Q: The target is bacterial NAD(+)--rifampin ADP-ribosyltransferase.

Target sequence: MHSEGTRCENDPVTETSRLDDGPFFHGTRAALGAGDHLVAGHPSNYRSEVLMNHVYFTALRDGAGLAAELAVLLGPEGAEPHVYRVEPTGDFEDDPNVTDKKFPGNPTRSFRTRAPMVVVEEIHDWTRLTPEALEEWRVRLDALRVSNAEIIN

Starting minibinder: QILELNINLKDPKQKQLLIDVLELMLKQAKEMEEESGGAKAAVQSLQRAIKFVREEADKDEEGEVKYLYFAIGGDVAIRIILN

Predicted complex (target, then binder):
Amino acid sequence: MHSEGTRCENDPVTETSRLDDGPFFHGTRAALGAGDHLVAGHPSNYRSEVLMNHVYFTALRDGAGLAAELAVLLGPEGAEPHVYRVEPTGDFEDDPNVTDKKFPGNPTRSFRTRAPMVVVEEIHDWTRLTPEALEEWRVRLDALRVSNAEIIN
Amino acid sequence: QILELNINLKDPKQKQLLIDVLELMLKQAKEMEEESGGAKAAVQSLQRAIKFVREEADKDEEGEVKYLYFAIGGDVAIRIILN
Repeated sequence: MHSEGTRCENDPVTETSRLDDGPFFHGTRAALGAGDHLVAGHPSNYRSEVLMNHVYFTALRDGAGLAAELAVLLGPEGAEPHVYRVEPTGDFEDDPNVTDKKFPGNPTRSFRTRAPMVVVEEIHDWTRLTPEALEEWRVRLDALRVSNAEIIN
Repeated sequence: QILELNINLKDPKQKQLLIDVLELMLKQAKEMEEESGGAKAAVQSLQRAIKFVREEADKDEEGEVKYLYFAIGGDVAIRIILN
């Protein structure tokens, strides 16, 4: 008695009906190791000030790369950007913060979850910003932060 | 961590700064599409957002478009509130 048979029954398919099949990535300035868990709501800059406690990830490798580089620019000096392949351990949803009513869909394939995510491995072959692009980002982020930035944790 | 930016689109300097940031995001999305693919929808979304900011948003007297938002899939997301 086989189901429709288009899928191999011996696949580790805990996530066969998922919103996106991945692989998934998380960009950060934090140095993490394989087997580490990324969890929502833990003590961090976000815990006491954020009404929504999620962990965020994307299926676009270089989108996570950009997130990592921006996290470095916004953080303390000396940090390095990291991109990790990650696996959510529970249900996840489209990140509602990437869509406005006029821009529907999930064009960046960005997601969030309340469940822990497991760090599987570090990805090293993601596309870095050039030094010129980094300087452009630094200038514009600094100008935005000085003029009208508010941090929501 | 979400960086929330309040942008007054009636202030030409803030409007231009927003456009500059969106153009930088668009340049990066185009490079992602060229190098590895999978960013075509992001490119199109950013193009529409830039067009909106340049051509339509200063005529939105009631503030019907309240957010332009770009999460990047990591510790940092940027939310832009339009005033």

A: Every structure and every effect on binding here is a computer prediction, not a measurement.

Q: With the starting binder as the template, what do the swaps L17Y and L68K do together?

A: Binder L17, in helix 1, touches target A143 and L144, while L68, in strand 2, meets target F103. Predicted affinity is lower, and the mutant has no reliable placement. Added bulk at one hydrophobic contact or charge at the other could be responsible.

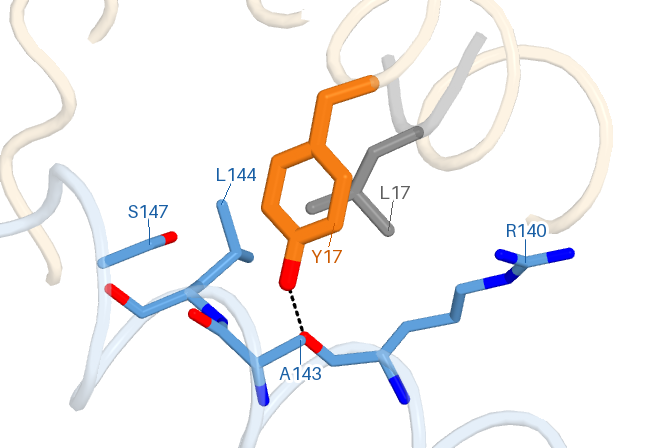
L17Y, with the old side chain gray, the new one orange, and target R140, A143, L144 and S147 blue. Dashes in these pictures mark polar contacts in a single prediction; the text follows the consensus of the predictions, so the two can differ.

Q: What about E4R with L17F?

A: Binder E4, in strand 1, touches target I152 and makes a backbone hydrogen bond with the like-charged target E150. This pair lowers predicted affinity and leaves the pose uncertain. Both mutants with a ring at binder position 17 suffer, which suggests crowding, but neither isolates that swap.

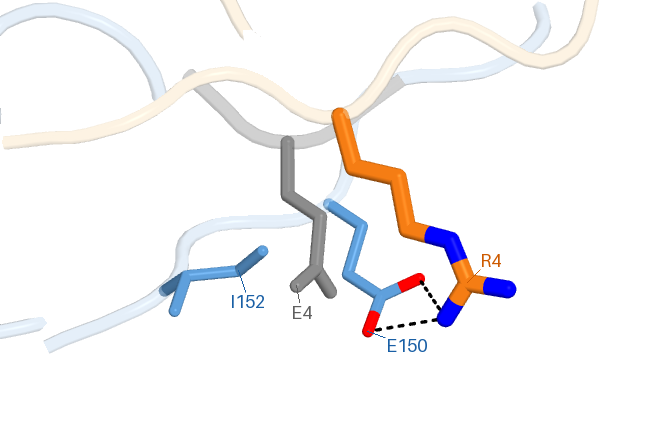
E4R beside target E150 and I152.

Q: And F52Y, in helix 2?

A: Binder F52 only grazes target K102 and F103. Predicted affinity is about the same. Tyrosine rests more fully against both, apparently to little benefit, so the template stays.

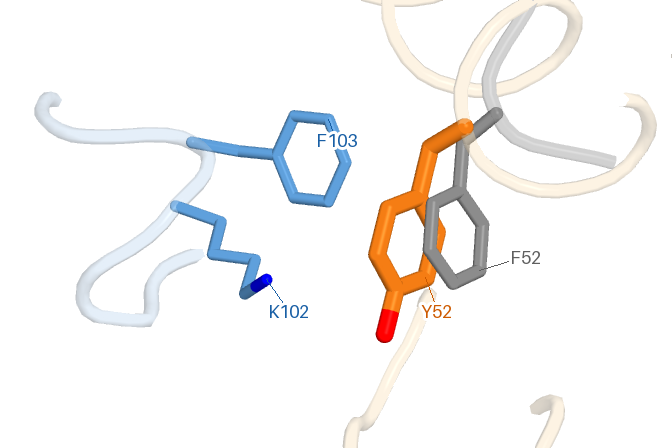
F52Y with target K102 and F103.

Q: How does F52M compare at that light contact?

A: Predicted affinity is lower, with no dependable pose. Since phenylalanine and tyrosine both serve, a ring may matter here, perhaps for supporting the binder's own fold.

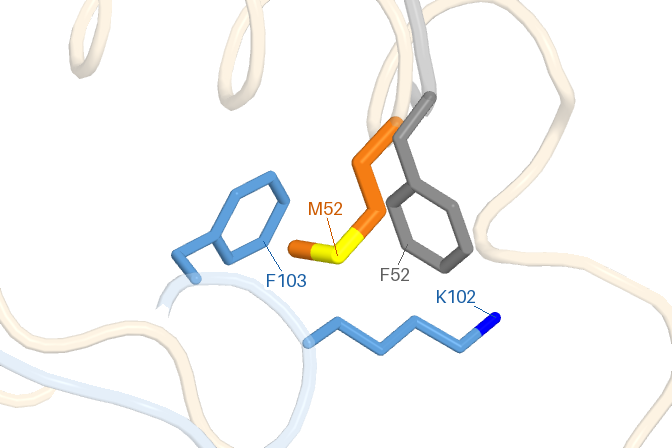
F52M, laid onto the template's pose, near target K102 and F103.

Q: What happens with I72F?

A: Binder I72 sits in a loop against target G63 and L66. Predicted affinity is higher, and this mutant becomes the template. Phenylalanine keeps those contacts, reaches target A67 and gains a backbone hydrogen bond with target A64. The ring probably fills space left by the small residues of this target helix. Elsewhere, binder D20 gains a salt bridge with target R140.

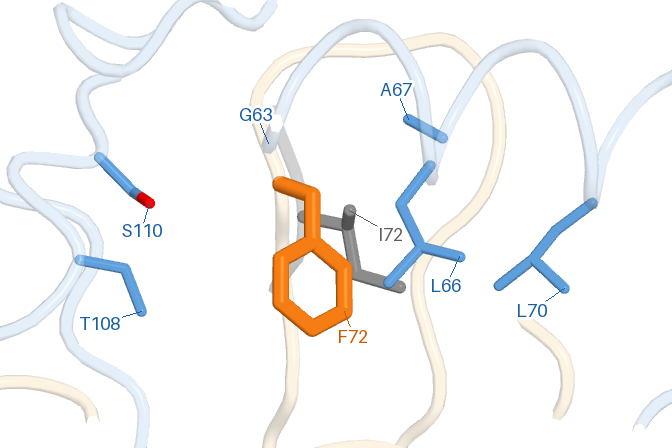
I72F among target G63, L66, A67 and L70.

Q: What about Q28V with R48Y?

A: Binder Q28 brushes target L66 and L129, while R48 lies against target F103 and hydrogen-bonds to the backbone of target K102. The mutant has lower predicted affinity. Valine contacts L129 and tyrosine keeps F103, but the hydrogen bond disappears. That loss may contribute, though the swaps cannot be judged separately.

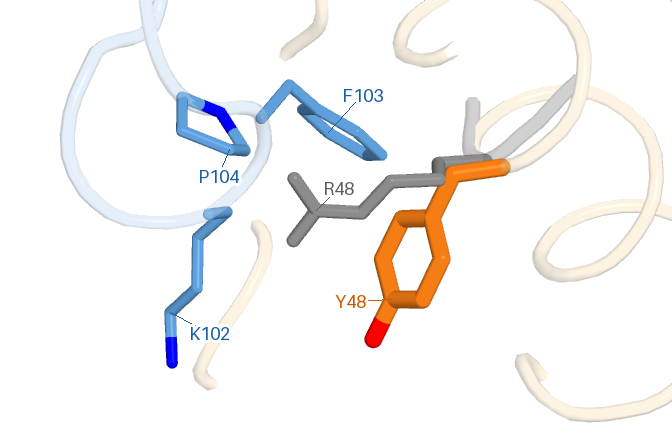
R48Y near target K102, F103 and P104.

Q: How does G74N fare?

A: This binder loop glycine skims target H26, G27, Y56 and A67. Predicted affinity falls, and no trustworthy pose emerges. The loop may need glycine's small size or unusual backbone angles.

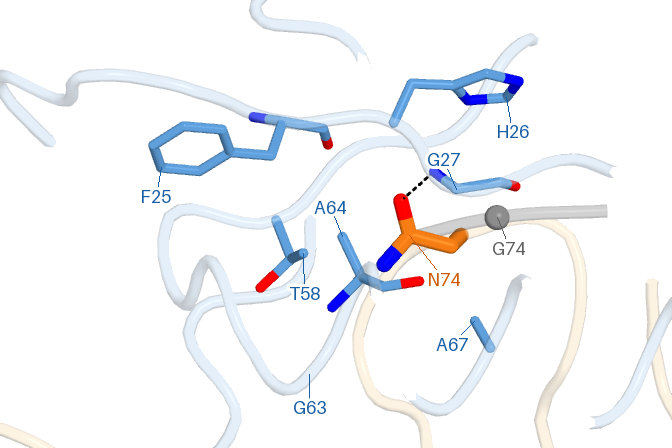
G74N with target H26, G27, T58 and A67.

Q: And F70N, in strand 2?

A: Binder F70 leans on target N97. Predicted affinity is essentially unchanged. Asparagine makes only glancing contact with target N97, V98 and T108, so the ring seems dispensable in this template.

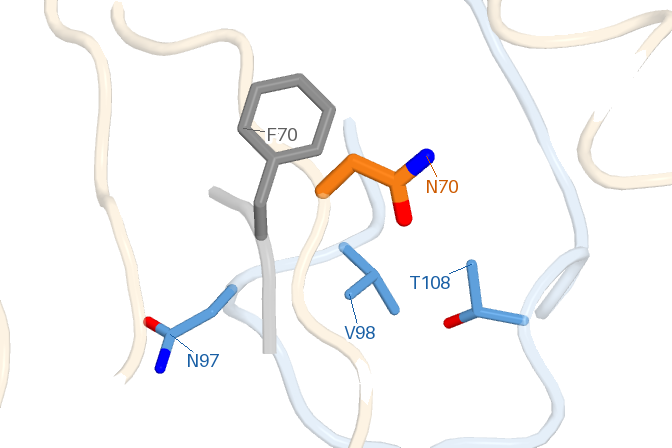
F70N beside target N97, V98 and T108.

Q: What does L5M do?

A: Binder L5, in strand 1, nestles against target L144 and A149. Predicted affinity holds steady. Methionine keeps both contacts, as might be expected from a hydrophobic side chain of similar size.

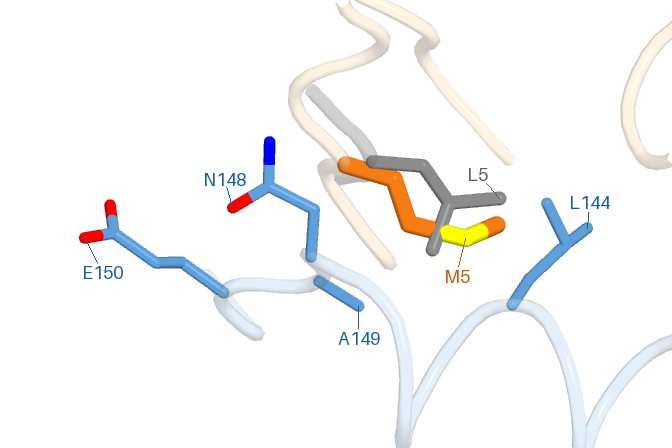
L5M near target L144, N148, A149 and E150.

Q: What about A42T?

A: Binder A42, in helix 2, touches target P107. There is little change in predicted affinity. Threonine hydrogen-bonds to that proline's backbone and contacts target T108, but binder L68 loses target V98, possibly offsetting the gain.

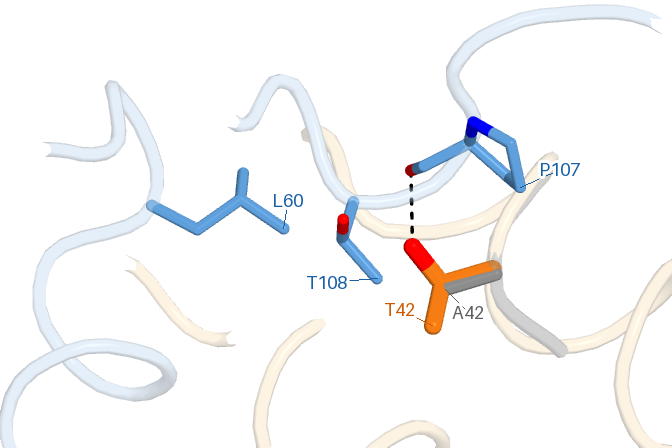
A42T with target L60, P107 and T108.

Q: Suppose F72Y comes with V76L?

A: Binder F72 covers target G63, L66 and A67, and V76, in strand 3, meets target L70, A71 and L74. Predicted affinity stays about level. Leucine retains valine's partners, while tyrosine trades A67 and the backbone bond with target A64 for target L60 and T108. Preserving aromatic and aliphatic character may be enough. The template still carries only I72F.

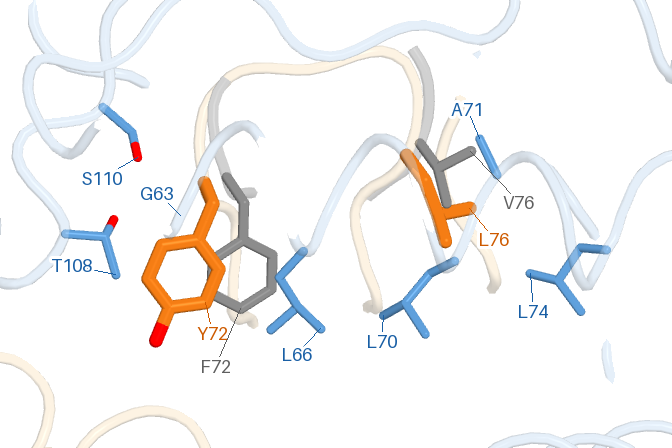
F72Y and V76L among target G63, L66, L70, A71, L74 and T108.

Q: And V21L?

A: Binder V21, in helix 1, sits against target W137, R140 and L144. Predicted affinity is much higher, making this the new template. Leucine contacts W137 and L144. Along the same helix, binder K27 gains a salt bridge with target E136, Q28 meets W137 and S36 hydrogen-bonds to target D62, although D20 loses its salt bridge. Leucine's longer reach and greater preference for helices may seat the whole helix better.

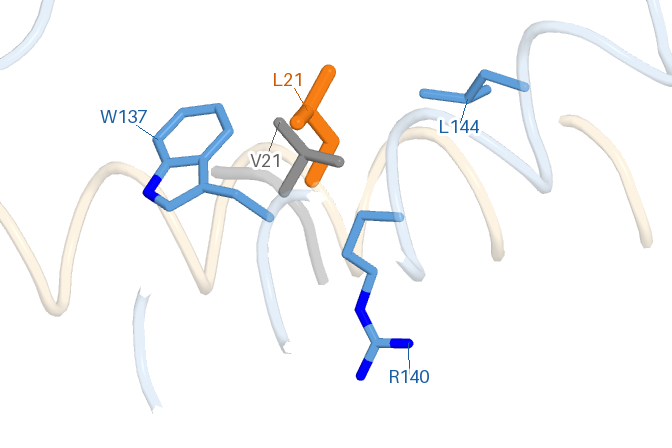
V21L facing target W137, R140 and L144.

Q: What does G74L do at the loop glycine that skims target H26 and G27?

A: It gives lower predicted affinity. Leucine contacts H26, but the backbone hydrogen bonds from binder F72 to target A64 and from binder G73 to target G27 disappear. With both a polar and a hydrophobic replacement disfavored, a side chain here probably distorts the loop.

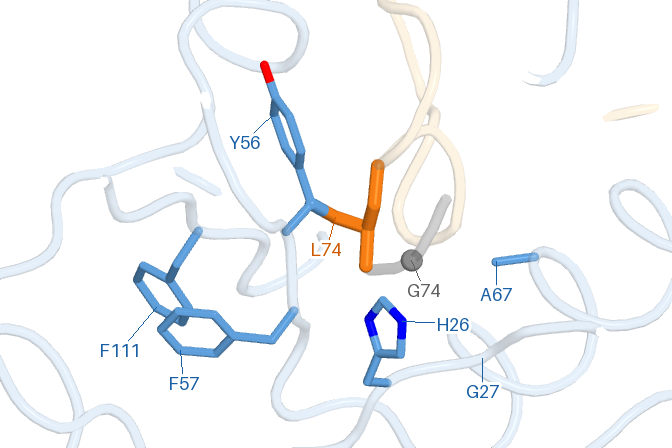
G74L near target H26, G27, Y56 and A67.

Q: How about K15R?

A: Binder K15, in helix 1, has no lasting contact with the target. Predicted affinity is much the same. Arginine keeps the charge and likewise finds no steady partner.

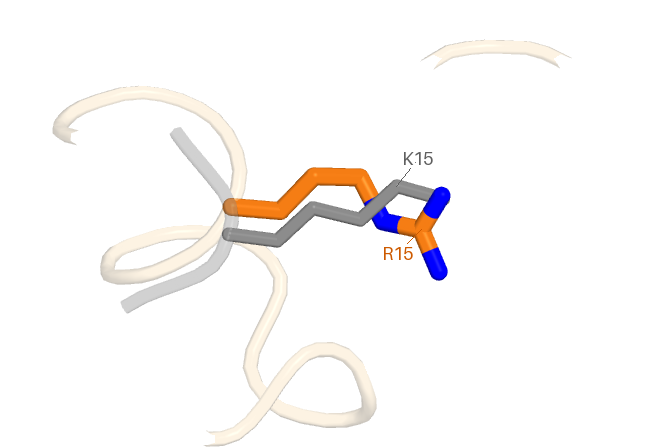
K15R, with no target residue close enough to draw.

Q: What about I7V with A41E?

A: Binder I7, in strand 1, just reaches target L144, and A41, in helix 2, rests on target P107. Predicted affinity is higher, so both swaps enter the template. The new residues keep the same contacts, while binder L5 gains target R145. The contacts do not clearly explain the gain, and neither swap can take sole credit.

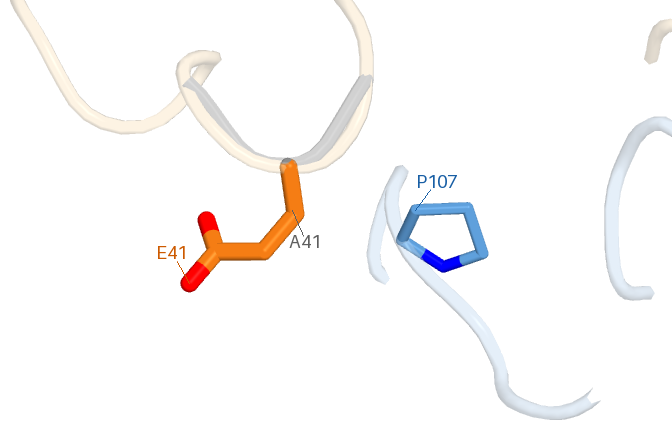
A41E beside target P107.

Q: And F70Y?

A: In this template, binder F70 lies against target V98. Predicted affinity comes out lower. Tyrosine has no stable target contact and binder V65 loses target K102, although binder A71 gains backbone hydrogen bonds to target T108 and S110. Since asparagine is tolerated in an earlier template, the trouble may be fitting a hydroxyl at the ring's tip, more than polarity itself.

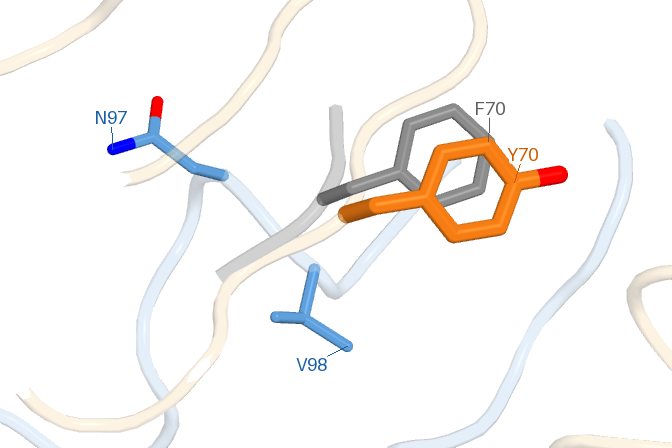
F70Y near target N97 and V98.

Q: Which design ranks highest overall?

A: It is the template carrying I7V, V21L, A41E and I72F, whose predicted affinity is much higher than the starting binder's.

Final sequence: QILELNVNLKDPKQKQLLIDLLELMLKQAKEMEEESGGAKEAVQSLQRAIKFVREEADKDEEGEVKYLYFAFGGDVAIRIILN

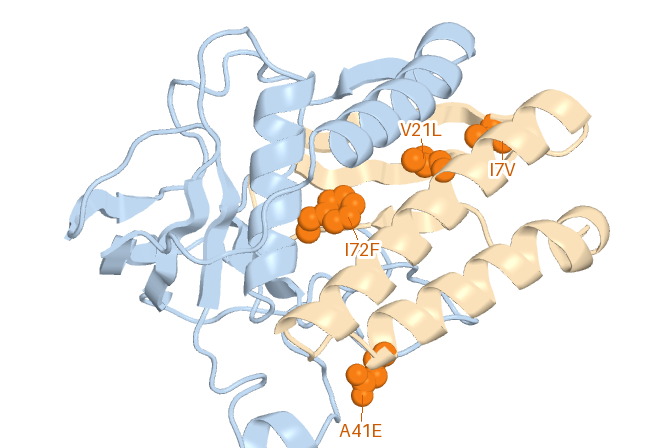
The whole final complex, with the target pale blue, the binder pale orange and side chains that differ from the start as orange spheres.

Q: What does this target want from a binder?

A: The predictions favor hydrophobic contact with two target helices. The clearest preferences are leucine at binder position 21, against target W137, L141 and L144, and an aromatic ring at binder position 72, against target L66, A67 and L70. Binder L5, L17, L24, M25 and V76 extend these patches.

Polar contacts surround them in the model, though their individual value is untested: binder K27 with target E136, binder S36 with target D62, binder Y69 with target D95, and binder D75 with target H26 and T28.

On the binder, the predictions also favor glycine at 74, a ring at 52, and V7 together with E41. They disfavor asparagine or leucine at 74, methionine at 52 and tyrosine at 70. Rings at 17, E4R, L68K, Q28V and R48Y warrant caution, but the evidence against them comes only from paired swaps.